Q: The target is a DUF2321 domain-containing protein from Stella humosa: MGAYCTAQVCLNGHCIASMAEDSPGLLSKYCGQCGAATILKCPSCQAGIRGYFYVPGVISISEYHPPSFCFSCGSAFPWTASRLRAAEDLVDEMDELSDDEKRTLKQSVAEMTRDTSATELASVRYKKLLGKAGKGIGTALNSVTVSVITEAAKRLLL

The starting minibinder is: NRVRRVFRRYREEFAEEMLRAGPEARGDVAFAFYRRAVRETRSEKRGREILKMMLAYYLREARRRA

A: Every structure and every effect on binding described here is computed, not measured.

Q: In the binder's third helix, E44 lies against target A17 and S18, hydrogen bonding to both the backbone and side chain of S18. What does E44K do?

A: It is predicted to be very damaging, and the variant has no reliable placement on the target. Lysine probably fails because it cannot accept hydrogen bonds as glutamate does.

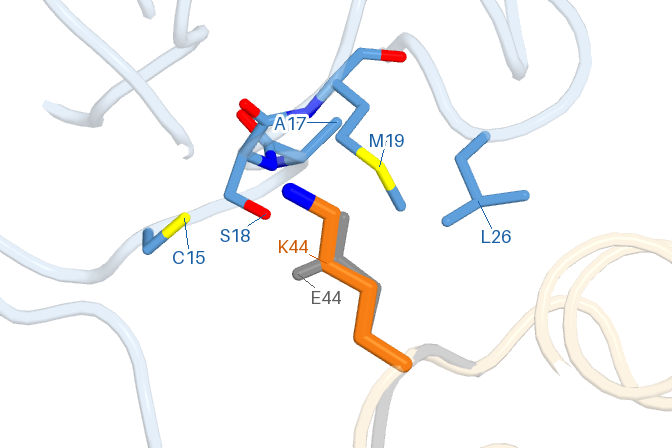
E44K near target C15, A17, S18, M19 and L26, with the old side chain gray, the new one orange and target residues blue. Here and below, any dashes link polar atoms that lie close in one sampled model; the description keeps to bonds found in a majority of the models.

Q: What about F14L, in the first helix, where the phenylalanine has no lasting contact with the target?

A: Computed binding goes up, and this becomes the best design so far. L14 also stays off the target, though binder V38 gains contact with target M19. The effect may be indirect, through how the helices settle together.

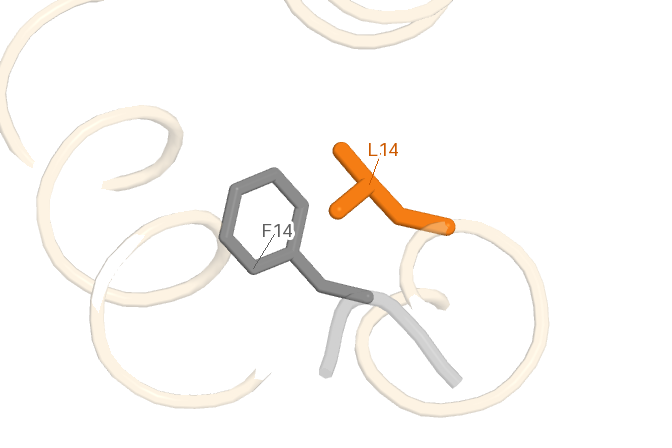
F14L, with no target residue close enough to draw.

Q: Binder Y34, in the second helix, rests on target M19 and I61. How does Y34V fare?

A: The predicted loss is large, with no dependable bound arrangement. Valine is probably too short to span these two hydrophobic side chains.

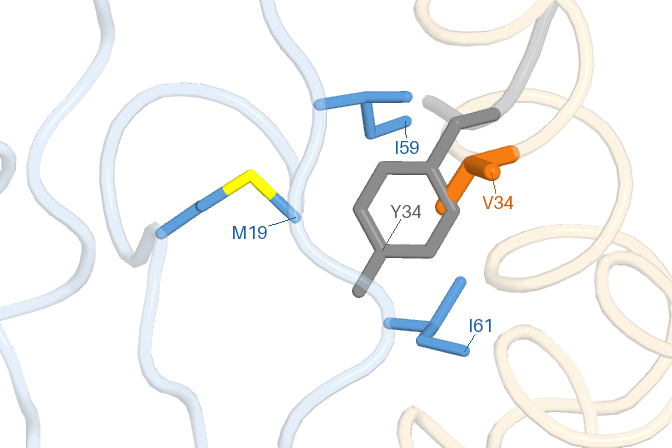
Y34V with target M19, I59 and I61.

Q: Its neighbor R35 touches target M19 and forms a salt bridge with D22. And R35Y?

A: This variant is predicted to bind much worse, and its placement is uncertain. Tyrosine lacks the charge, and its rigid ring may fit poorly here.

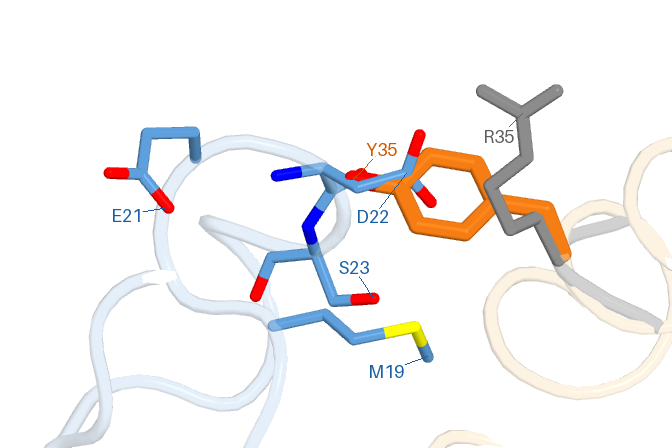
R35Y with target M19, E21, D22 and S23.

Q: In the same helix, E24 grazes target G57, while F31 sits against M19, Y52, Y54 and I61. What follows from E24A with F31I?

A: Computed binding drops sharply. A24 still grazes G57, but I31 misses Y52. Binder R35 and V38 also lose target M19, and binder R39 loses its salt bridge to D22. Removing the ring may loosen this patch, though neither mutation is tested alone.

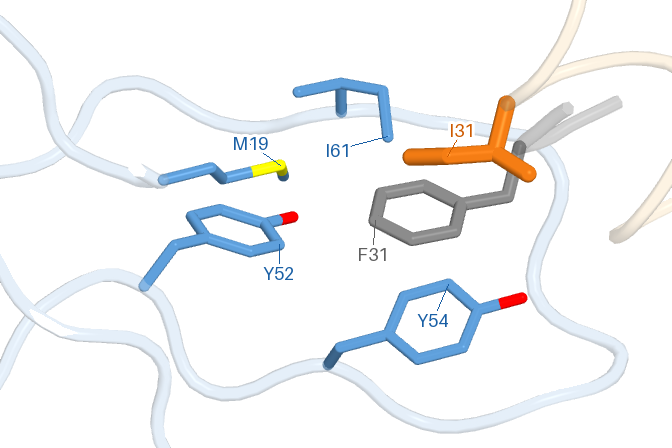
F31I with target M19, Y52, Y54 and I61.

Q: R39 makes that salt bridge from the second helix, and R48 lies along target I61 and E63 from the third. What about R39Y with R48N?

A: Together they bring a large predicted loss and leave no convincing complex. Removing two positive charges near acidic target residues is a plausible cause, as is asparagine's shorter reach.

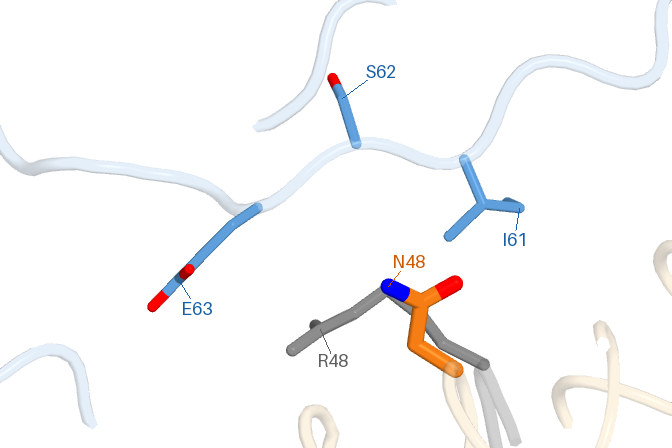
R48N with target I61, S62 and E63.

Q: In the second helix, A30 touches target I59, and V38 touches M19 and L26. How do A30P and V38I turn out?

A: The pair is predicted to be strongly damaging. P30 keeps I59, but the binder shifts: I38 only brushes M19, S23 and L26, while binder F31 loses I61 and R35 loses M19. Proline may distort the helix, or isoleucine may crowd its site.

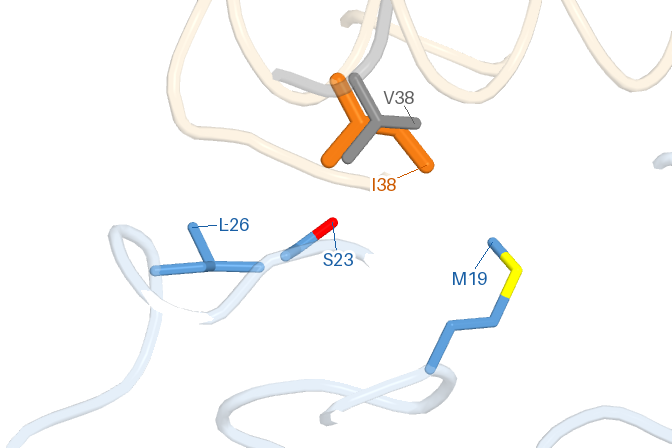
V38I with target M19, S23 and L26.

Q: Binder G27 skims target Y54, G57, V58 and I59, and R35 still meets M19 and D22. What happens with G27A and R35L?

A: There is a predicted gain, so both join F14L. A27 settles against G57 and I59, and L35 touches D22 without a salt bridge. Binder E44 gains target L26 and R48 gains S62, while D28 loses its hydrogen bond to target Y54, F31 loses Y52 and V38 loses M19. Alanine may fill a small gap and steady the second helix, but the credit cannot be divided.

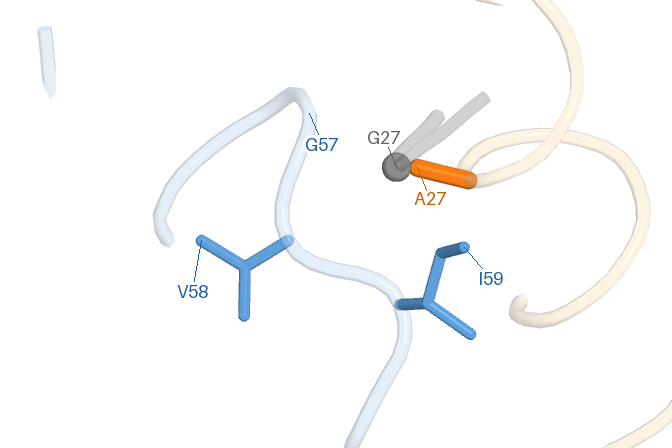
G27A with target G57, V58 and I59.

Q: Neither E17 in the first helix nor R46 in the third keeps contact with the target. What do E17R and R46E do?

A: Computed binding falls a long way. Neither new residue has a steady partner on the target, so the contacts do not explain it.

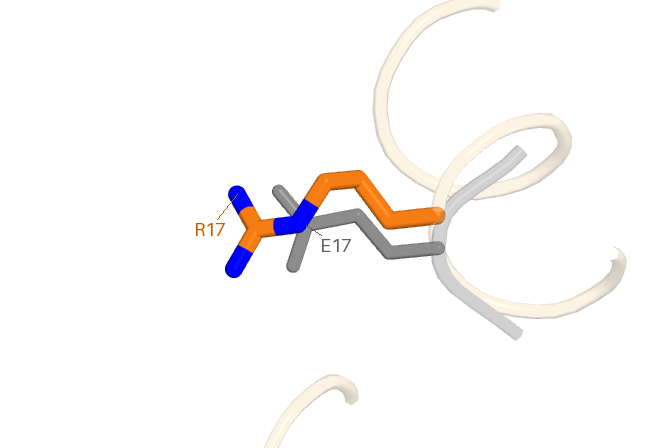
E17R, with no target residue near enough to show.

Q: Binder Y34 still covers target M19 and I61, while E44 bonds to S18 and touches A17 and L26. How about Y34W with E44Q?

A: The variant is predicted to bind far worse, with no clear docking position. Tryptophan may be too bulky, or neutral glutamine may hold S18 less well.

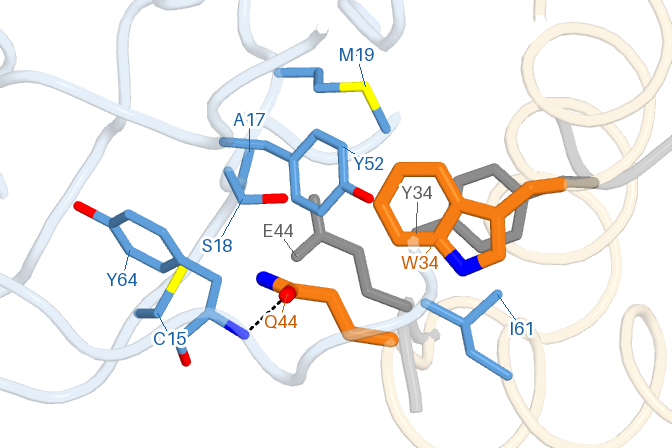
E44Q and Y34W with target residues including A17, S18, M19 and I61.

Q: And E44K alone on the present design, where the glutamate touches target L26 as well as A17 and S18?

A: Again the predicted loss is severe, and the binder cannot be placed reliably. The mutations kept since the first attempt apparently do not make up for the S18 hydrogen bonds.

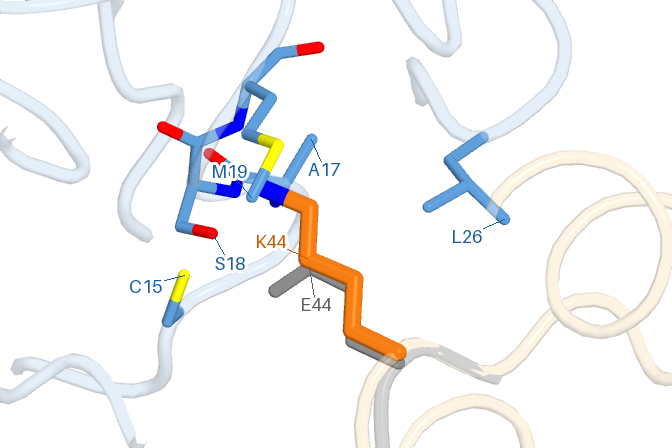
E44K with target C15, A17, S18, M19 and L26.

Q: Binder F31 now meets target M19, D22, Y54 and I61. What if F31M is combined with E44L, at the S18 site?

A: That is predicted to be highly damaging, and no trustworthy complex emerges. Leucine's side chain cannot hydrogen bond to S18, which fits the other results at position 44, although methionine may contribute.

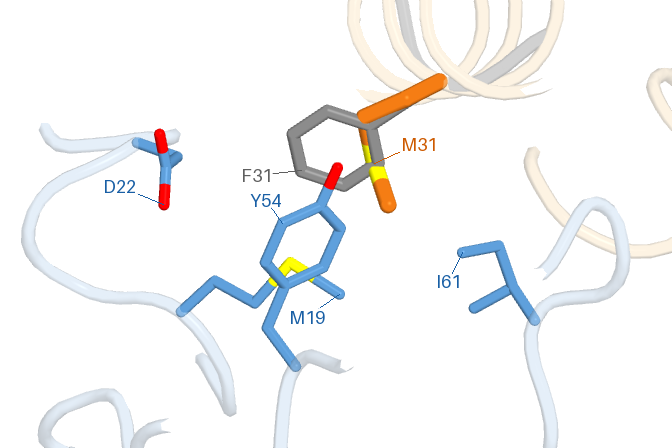
F31M with target M19, D22, Y54 and I61.

Q: Binder V38 touches target L26, and R48 runs along I61, S62 and E63. What comes of V38F with R48H?

A: Computed binding goes down steeply, leaving the bound position unclear. Phenylalanine may be too large beside L26, and histidine may lack the length and steady charge that suit the loop near E63.

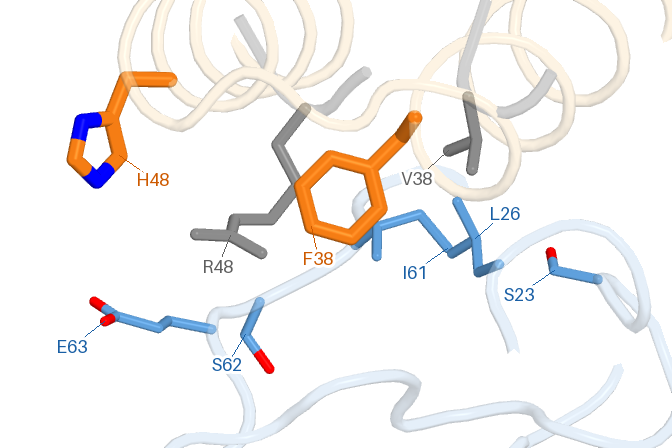
R48H and V38F with target S23, L26, I61, S62 and E63.

Q: F31R replaces the ring against target M19, D22, Y54 and I61, and Y58W changes a third-helix residue with no regular target contact. How does this pair do?

A: It is predicted to bind better and becomes the best design so far. R31 forms a salt bridge with D22 and keeps Y54, while W58 just reaches I59. Binder A30 gains target I59, and L51 gains I61. Arginine plausibly suits a spot between an acid and an aromatic ring, but W58 may share the credit.

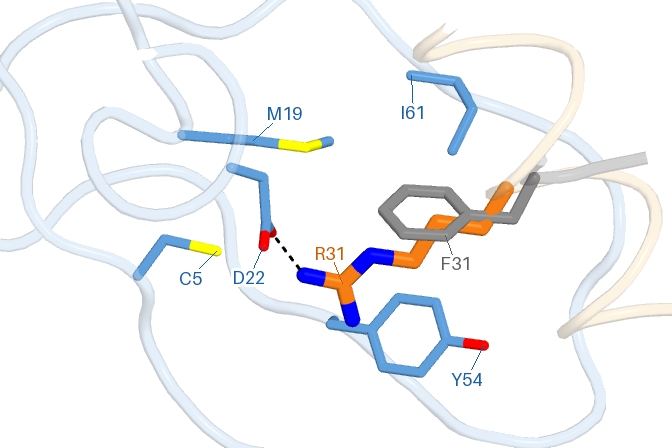
F31R with target C5, M19, D22, Y54 and I61.

Q: In the third helix, L51 rests on target I61 and L55 on I59. What about L51I with L55K?

A: The result is a predicted loss, milder than the earlier ones. I51 hardly reaches I61, while K55 keeps I59. Binder R26 and W58 settle onto I59 as A30 leaves it, and A27 gains target V58. Looser packing on I61, or a charge beside hydrophobic I59, may outweigh the added contacts.

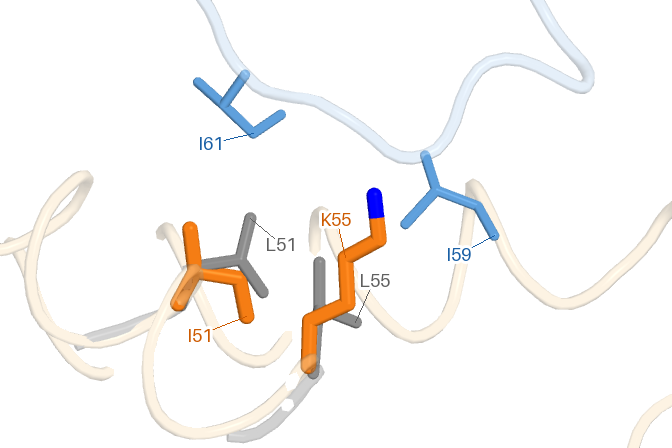
L55K and L51I with target I59 and I61.

Q: Binder A27 sits on target G57, and R31 engages D22 and Y54. What do A27I and R31F give?

A: They are predicted to be very damaging, with no well-defined bound structure. Phenylalanine gives up the salt bridge but serves in earlier designs, so isoleucine crowding the G57 loop is a reasonable suspect.

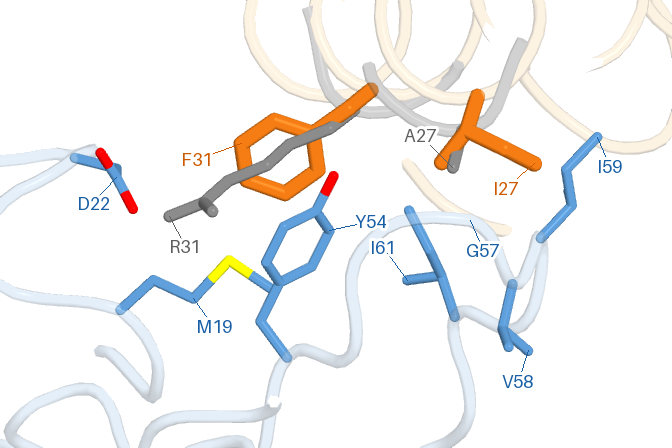
R31F and A27I with target residues including D22, Y54, G57 and I59.

Q: And A27E, replacing that same alanine against target G57?

A: It is predicted to be tolerated, with little change, so alanine stays. E27 touches target P56 and hydrogen bonds to the G57 backbone, and binder W58 rests on I59, but R31 loses its salt bridge to D22. These changes may cancel.

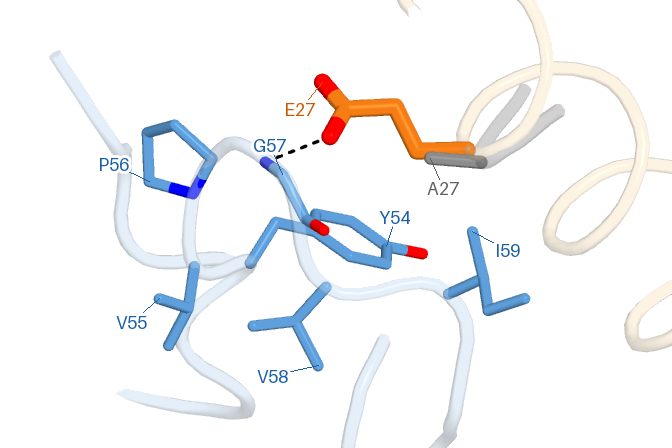
A27E with target Y54, V55, P56, G57, V58 and I59.

Q: Which design is best overall?

A: The one carrying F14L, G27A, F31R, R35L and Y58W. It is predicted to bind far better than the start, with a confidently modelled interface: NRVRRVFRRYREELAEEMLRAGPEARADVARAFYLRAVRETRSEKRGREILKMMLAYWLREARRRA

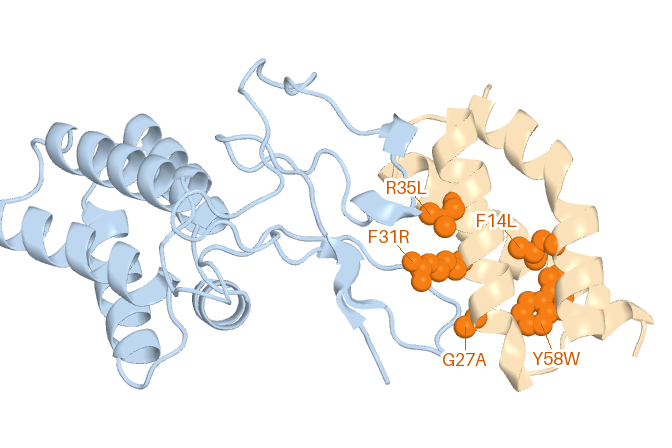
The final complex, with the target pale blue, the binder pale orange and side chains that differ from the start as orange spheres.

Q: What does this target want from a binder?

A: The predictions favor polar anchors around a hydrophobic patch, presented by the second and third helices. Single mutations argue most clearly for glutamate at binder position 44, hydrogen bonding to target S18, and tyrosine at 34, covering M19 and I61.

Paired mutations give less certain support for arginine at 31, between target D22 and Y54, and at 48, along I61 to E63. They also favor modest hydrophobic side chains: alanine at 27 and 30 against target G57 and I59, valine at 38 against L26, and leucine at 51 and 55 against I61 and I59. Position 27 also accepts glutamate, and 35 can do without its salt bridge when leucine there accompanies A27.

The predictions disfavor lysine at 44, valine at 34 and tyrosine at 35, and more tentatively proline at 30, extra bulk at 38 and shorter residues at 48. Positions off the interface need care too: leucine at 14 raises computed binding, while reversing the charges at 17 and 46 lowers it greatly.